A proline set into a β-strand, directly after a glycine, marked the site on large ribosomal subunit protein uL23 from a Chloroflexota bacterium. Short helical stretches and a loop near the C-terminus lay around it. The binder was a nanobody, numbered here sequentially along its chain. All structures and binding effects described below were computed, and none was measured.

Target sequence: MSRSAAEVILGPVISEKSYAQSQLRKYTFRVAPDASKPEIARAIEEHYEAQGVKVESVNTLHVRGKDKRLGMRGAPGRTKNWKKAVVTLAEGQNLPDLFGSL

Starting nanobody: QVQLVESGGGLVQAEGSLRLSCLVSGDASGALEAGWYRQAPGKQREFVARITVSDKTDYADSVRGRFTISKDNSKKTLYLQMGSLQPEDTAVYYCRLKAFREYWGQGTQVTVSS

Predicted complex (target, then binder):
């Protein structure tokens, strides 16, 4: 049974590197930790189905949670581990904006 | 490059309604969601509502059932319909777009008088 694209693609990764990669049709997303590459590709294509987006490849990486203080006086803690996916679109394609424009 | 321009704020009496607008211009490729946040004086900015590219919505518990987020793709505009307004809803409301960069609008003041 498949799960919805919203359950697989959790959000964009916001960083200087991910922004720079987006200029090369490589888009970095935070994804469900148990999502497979084919599942991620399908989720992206489903999200942008009306715009005809086609995924060329998906590369995934497990990301270790970060050490941090919880609150201003909090004890040491750690953010959750998560999975990153770098999705490359087919040549000549870019992700559309929120409104479906390219 | 990307600009978010909010409008529609103002003074309204309790139980009244307002509709906020957020016009999105520029290249926001890869945006998966947009939303509304608010900040009352002396408080941290808090989540109000969000909408995804596929029109799925989510709301803060304090506004669920009273506020409706929507978008108009042809006008590139995000909306927040606010009903049954209460003085506790008084805040500056901010539009947010989450792409591979985070974009915020300038904010629009909503004041609800009793």
């Amino acid at each position: 049974m498949s799960r919805s694209a919203a359950e697989v693609i959790l959000g964009p990764v916001i960083s200087e590197k991910s922004y720079a990669q987006s200029q090369l049709r490589k888009y970095t997303f935070r994804v469900a930790p148990d999502a497979s590459k084919p599942e991620i590709a399908r989720a992206i294509e489903e999200h942008y189905e009306a715009q005809g987006v086609k995924v060329e490849s998906v590369n995934t990486l497990h990301v270790r949670g970060k050490d941090k203080r919880l609150g201003m006086r909090g004890a040491p803690g750690r953010t959750k581990n998560w999975k990153k996916a770098v999705v490359t679109l087919a040549e000549g394609q870019n992700l559309p904006d929120l409104f479906g424009s390219l | 490059q990307v600009q978010l321009v909010e409008s529609g704020g103002g003074l309204v009496q309790a139980e009244g309604s307002l509709r906020l607008s957020c016009l999105v211009s520029g290249d926001a490729s890869g945006a998966l969601e947009a939303g509304w946040y608010r900040q009352a004086p002396g408080k941290q900015r808090e989540f109000v509502a969000r909408i995804t590219v596929s029109d799925k919505t989510d709301y803060a518990d304090s506004v669920r059932g009273r506020f409706t987020i929507s978008k108009d793709n042809s006008k590139k505009t995000l909306y927040l319909q606010m009903g049954s307004l209460q003085p506790e809803d008084t805040a500056v409301y901010y539009c947010r777009l989450k792409a591979f960069r985070e974009y915020w609008g300038q904010g629009t003041q909503v004041t609800v008088s009793s």

Each mutant was compared with the working design, meaning the best one so far. At first this was the starting nanobody, which could not be placed on the target with confidence. All replacements were in the binder.

Introducing Val53→Pro/Arg101→Gly, in CDR2 and CDR3, decreased predicted affinity. Proline restricts a backbone and glycine loosens one, but the mutant had no reliable pose either, so no contact could explain the loss.

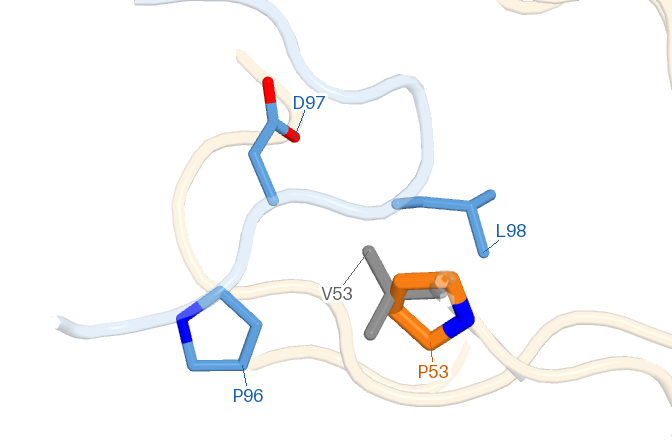
Val53→Pro near target Pro96, Asp97 and Leu98, with the old binder overlaid on the new pose (old side chain gray, new one orange, target residues blue). Only one of the repeated predictions is pictured each time, with dashes for its possible hydrogen bonds; the text follows the consensus of the predictions, so the two can differ.

The Val53→Pro mutation alone spared predicted affinity and was not kept. The pose remained uncertain. This suggested that the previous loss involved Arg101→Gly, by itself or together with the proline.

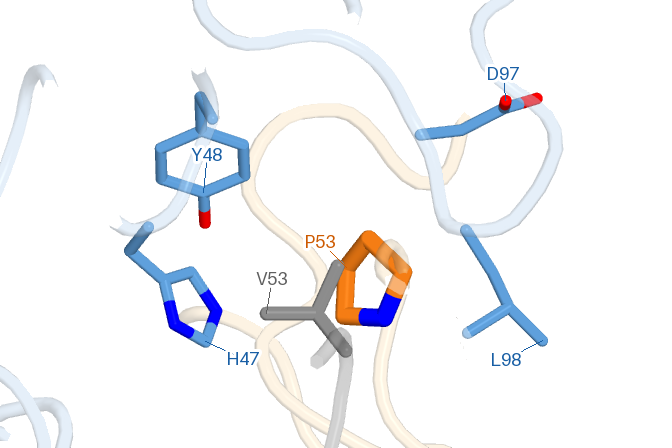
Val53→Pro with target His47, Tyr48, Asp97 and Leu98.

With Gly30→Pro/Phe100→Leu, predicted affinity was essentially unaltered. A more constrained CDR1 and a smaller hydrophobic side chain in CDR3 still gave no dependable binding mode, and the starting sequence stayed.

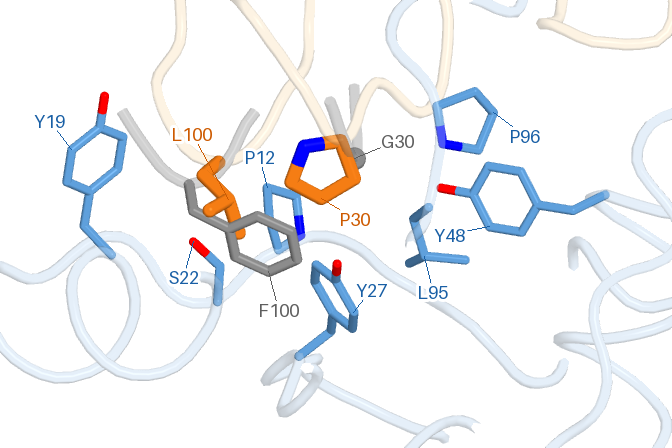
Gly30→Pro/Phe100→Leu with target residues including Pro12, Tyr19, Tyr27 and Tyr48.

Leu97→Ile/Phe100→Trp, both in CDR3, yielded a looser predicted binder. One replacement added β-branching and the other a larger ring, but without a trustworthy pose neither could be tied to the result.

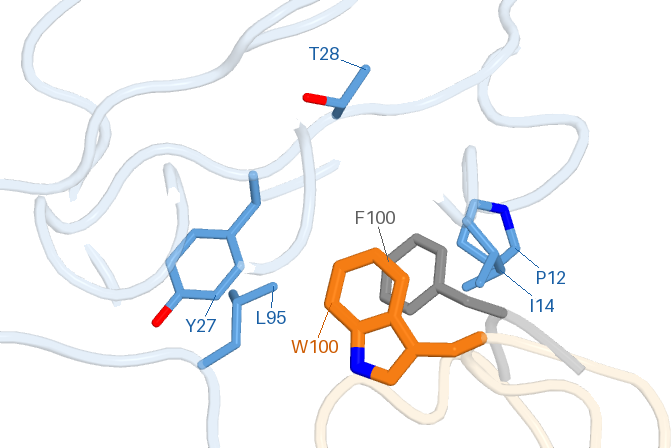
Phe100→Trp near target Pro12, Ile14 and Tyr27, with the old binder overlaid on the new pose.

The predicted consequence of Ser54→Leu, in CDR2, was greatly strengthened binding. The nanobody now had a defined pose, with Leu54 resting against target Ile9, Phe29, His47 and Tyr48. Serine is small and polar, whereas leucine can cover such a patch of aliphatic and aromatic side chains, which probably anchored the loop. This mutant became the working design.

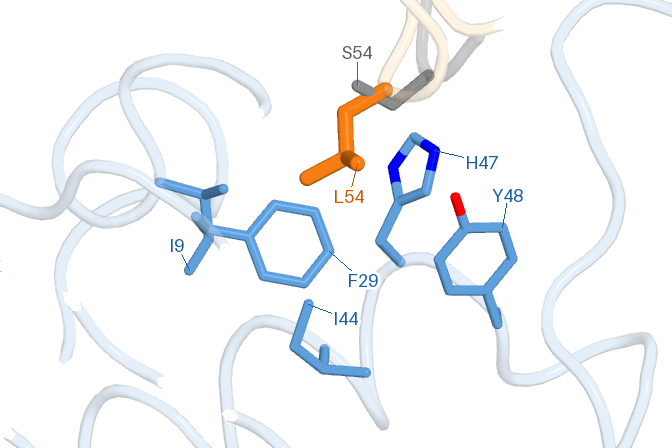
Ser54→Leu among target Ile9, Phe29, Ile44, His47 and Tyr48, with the old binder overlaid on the new pose.

Leu32→Phe, in CDR1, was predicted to destabilize binding. Leucine had lain against target Pro12 and Ile14. The phenylalanine kept Pro12 but traded Ile14 for Tyr27, and binder Lys56 lost its hydrogen bond to the backbone of target Ala6. The flat ring apparently fitted this spot less well, and leucine stayed.

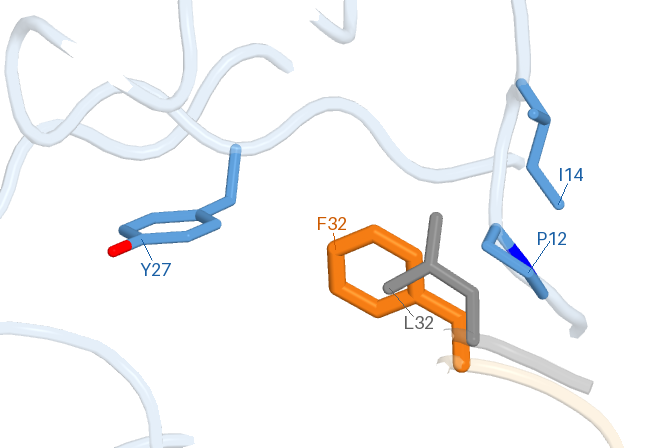
Leu32→Phe with target Pro12, Ile14 and Tyr27.

Introducing Asp55→Leu into CDR2 left predicted affinity about the same. The aspartate had only grazed target His47, and the leucine found no lasting partner. Next door, binder Leu54 exchanged target His47 for Gly11. Hydrophobicity seemed to offer little where nothing was buried, so Asp55 was retained.

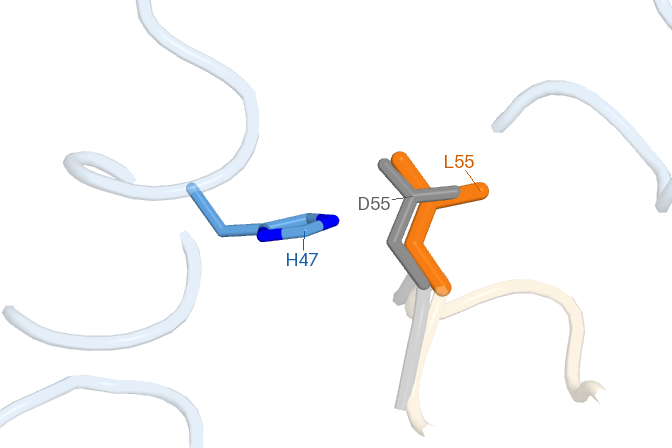
Asp55→Leu beside target His47.

The Val53→Ile/Phe100→Ile mutation boosted predicted affinity. Val53 had touched target Asp97 and Leu98, while Ile53 kept Asp97 and made a hydrogen bond from its backbone to target Tyr48. Ile100 met target Glu16 and Tyr19, as the phenylalanine had. Binder Glu33 and Asp55 settled against target Ile14 and His47, respectively, although the bond from Lys56 to the Ala6 backbone disappeared. Neither replacement could be credited separately, and both were carried forward.

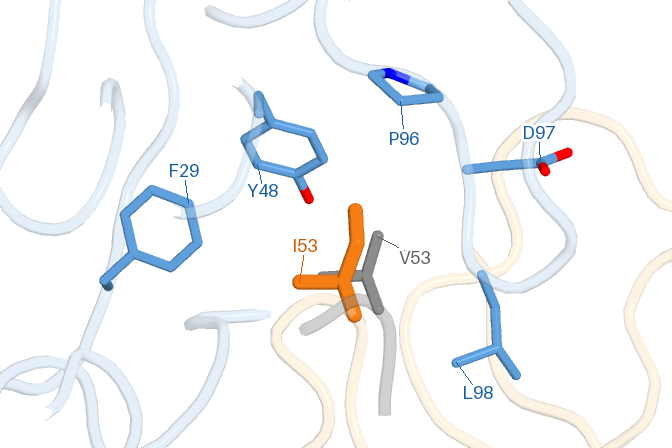
Val53→Ile with target Phe29, Tyr48, Asp97 and Leu98.

With Thr52→Tyr, in CDR2, predicted affinity was much improved. Threonine had reached only target Pro12, but tyrosine spread over Gly11 as well. Glycine leaves the backbone exposed and proline stacks well with aromatic rings, so this stretch plausibly suited a broad, flat side chain. Binder Ile53 gained target Pro12 and Leu54 gained target Ala5. The gain came despite loss of the Ile53 hydrogen bond and of the binder-to-target contacts Glu33–Ile14 and Leu54–Ile44. Tyr52 joined the working design.

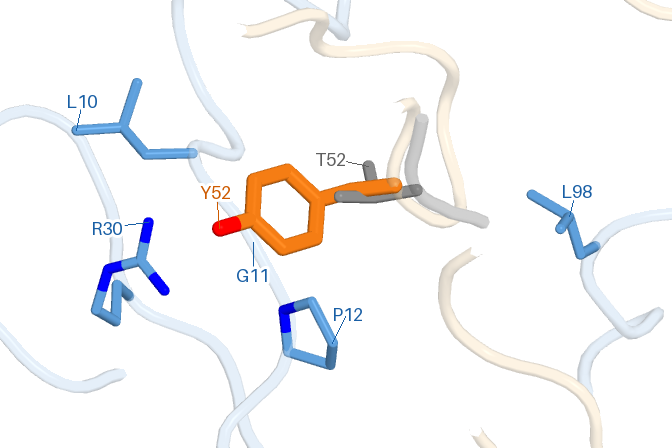
Thr52→Tyr with target Leu10, Gly11, Pro12, Arg30 and Leu98.

Ser29→Arg/Tyr52→Arg yielded a much looser predicted binder. In CDR1, Arg29 merely brushed target Asp97, as the serine had, along with Ser101. Arg52 kept target Pro12, gave up Gly11 and brought a positive charge close to target Arg30, while binder Leu54 shifted from target Ala5 to Ile44. Repulsion and loss of the ring were likely causes, though the two replacements were not tested apart. Both were dropped.

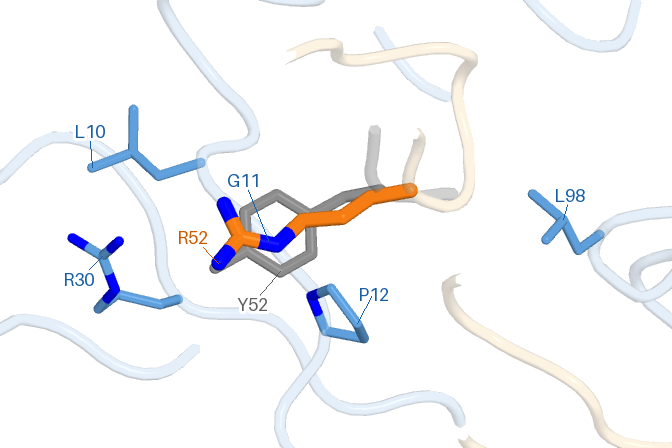
Tyr52→Arg with target Gly11, Pro12 and Arg30.

The computed consequence of Leu32→Trp/Lys56→Val was weakened binding. Trp32 kept target Pro12 and Ile14, extended to Ser18, Tyr19, Ser22 and Tyr27, and hydrogen-bonded to Tyr19 through its backbone. In CDR2, Val56 kept target Leu10 but fell short of Ala6, which the longer lysine had touched. Binder Ile53 picked up target Leu98, and Leu54 again moved from Ala5 to Ile44. A wider footprint did not make a better design, and the mutant was set aside.

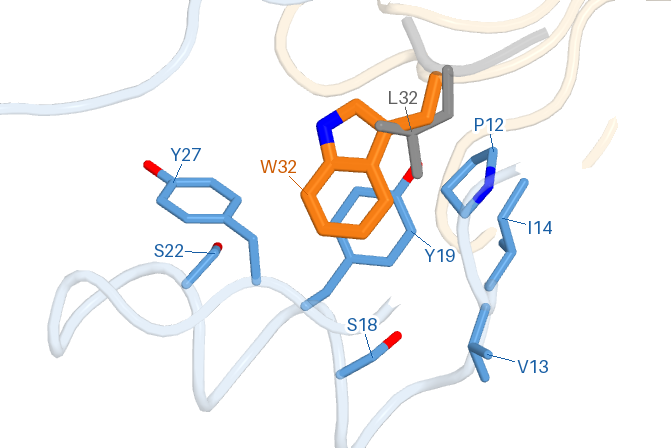
Leu32→Trp with target Pro12, Ile14, Ser18, Tyr19, Ser22 and Tyr27.

Ala31→Ser/Leu54→Met was predicted to be neutral for binding. In CDR1, residue 31 kept its main-chain hydrogen bond with the backbone of target Leu98, a bond that needs no particular side chain. Met54 covered much the same hydrophobic patch as leucine, with target Ile44 in place of Ala5, and binder Asp55 left target His47. Methionine appeared to be a workable substitute, but the working design stood.

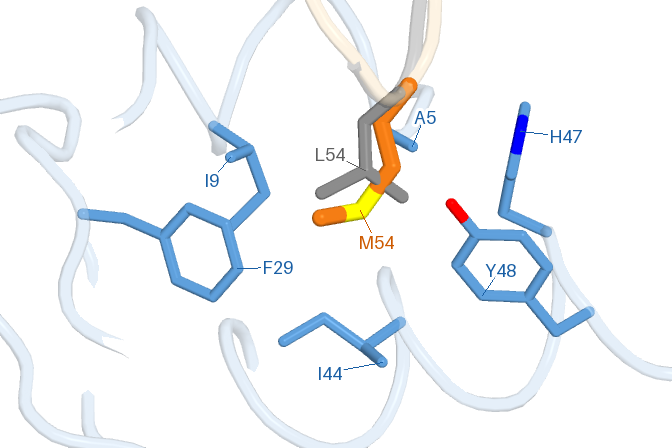
Leu54→Met among target Ala5, Ile9, Phe29, Ile44, His47 and Tyr48.

Introducing Ile53→Phe sharply decreased predicted affinity. The ring abandoned target Pro12 and Asp97 for Ile9, Phe29 and Tyr48, the patch already served by binder Leu54. Leu54 lost target Phe29, Tyr52 lost Gly11 and Asp55 lost His47. Hydrogen bonds from binder Lys56 to the backbones of target Ala6 and Leu10 did not compensate. Phenylalanine probably crowded its neighbors out of position, and isoleucine stayed.

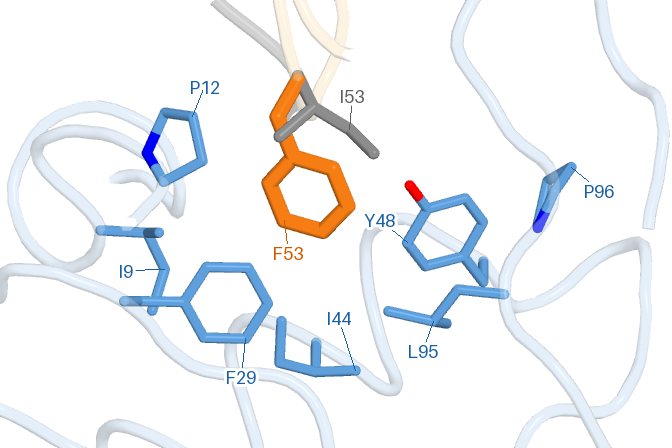
Ile53→Phe with target Ile9, Pro12, Phe29 and Tyr48.

The Leu32→Trp mutation on its own severely compromised predicted affinity. Tryptophan added target Ser22 and Tyr27 to the leucine's contacts, but binder Ile53 slid from target Pro12 to Leu98 and Leu54 lost target Ala5. As with phenylalanine, a large ring here seemed to disturb CDR2, and it was not kept. The loss had been milder alongside Lys56→Val, when Trp32 also reached Tyr19.

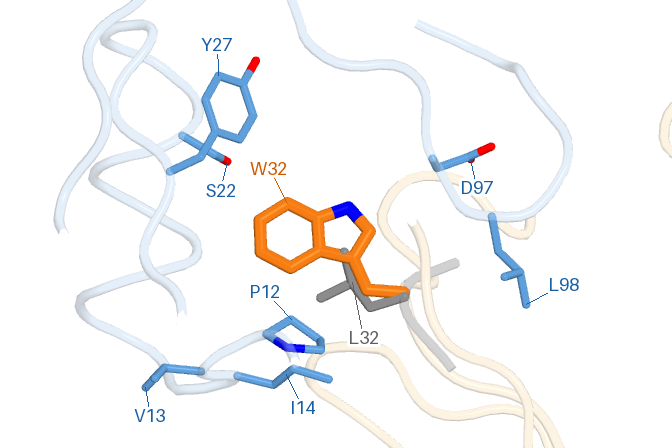
Leu32→Trp with target Pro12, Ile14, Ser22 and Tyr27.

With Ile100→Leu, predicted affinity was practically unaltered. Both isomers lay against target Glu16 and Tyr19, so this CDR3 position seemed indifferent to where the side chain branched. Ile100 remained.

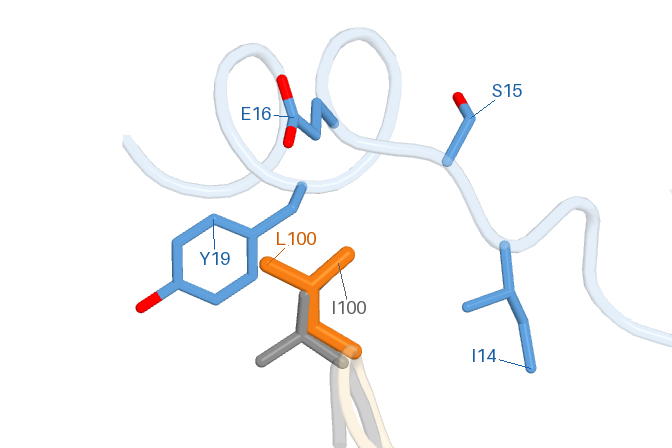
Ile100→Leu with target Ile14, Ser15, Glu16 and Tyr19.

Ala99→Pro, in CDR3, yielded a far looser predicted binder. Both residues made only glancing contact with target Ile14, so the contacts did not explain the drop. Proline may have restricted the loop to an unfavorable shape, and alanine was kept.

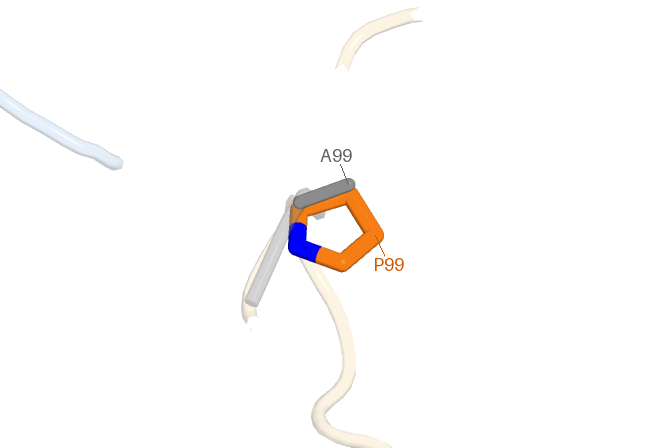
Ala99→Pro, with no target residue near enough to be drawn.

The best design overall carried Thr52→Tyr/Val53→Ile/Ser54→Leu/Phe100→Ile. It had a confidently modelled interface and was predicted to bind far better than the starting nanobody.

Final nanobody: QVQLVESGGGLVQAEGSLRLSCLVSGDASGALEAGWYRQAPGKQREFVARIYILDKTDYADSVRGRFTISKDNSKKTLYLQMGSLQPEDTAVYYCRLKAIREYWGQGTQVTVSS

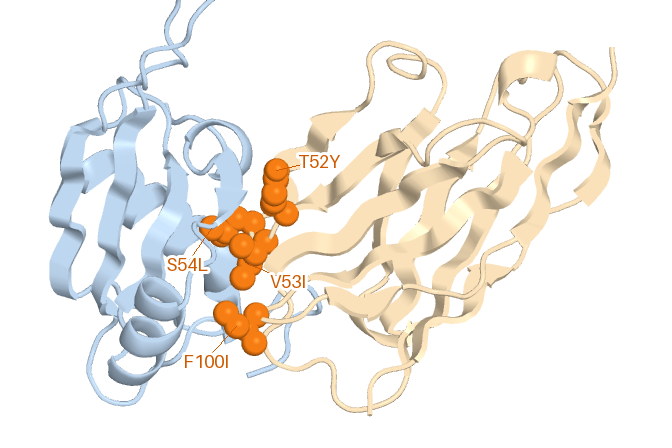
The final complex, with the target in pale blue, the binder in pale orange and side chains that differ from the start as orange spheres.

The predictions favored an interface built around binder positions 52 to 54. Position 54 called for an unbranched or γ-branched hydrophobic side chain, methionine or leucine, against target Ile9, Phe29, His47 and Tyr48. Position 52 did best with tyrosine over target Gly11 and Pro12, and position 53 with a compact aliphatic residue, isoleucine in the best design, between target Pro12 and Asp97. Around this core, binder Leu32 suited target Pro12 and Ile14, and either isoleucine or leucine at 100 suited target Glu16 and Tyr19.

The target's C-terminal loop was held largely through hydrogen bonds, from the backbone of binder Gly30 to Asp97, and from the Ala31 backbone and framework Lys71 to the backbone of Leu98. Framework Val24, Lys71 and Asn73 also lay against target Phe99.

The predictions disfavored aromatic rings at binder positions 32 and 53, proline at 99 and, less certainly, a positive charge at 52 near target Arg30. Extra contacts were of little use when they appeared to unsettle the packing of CDR2.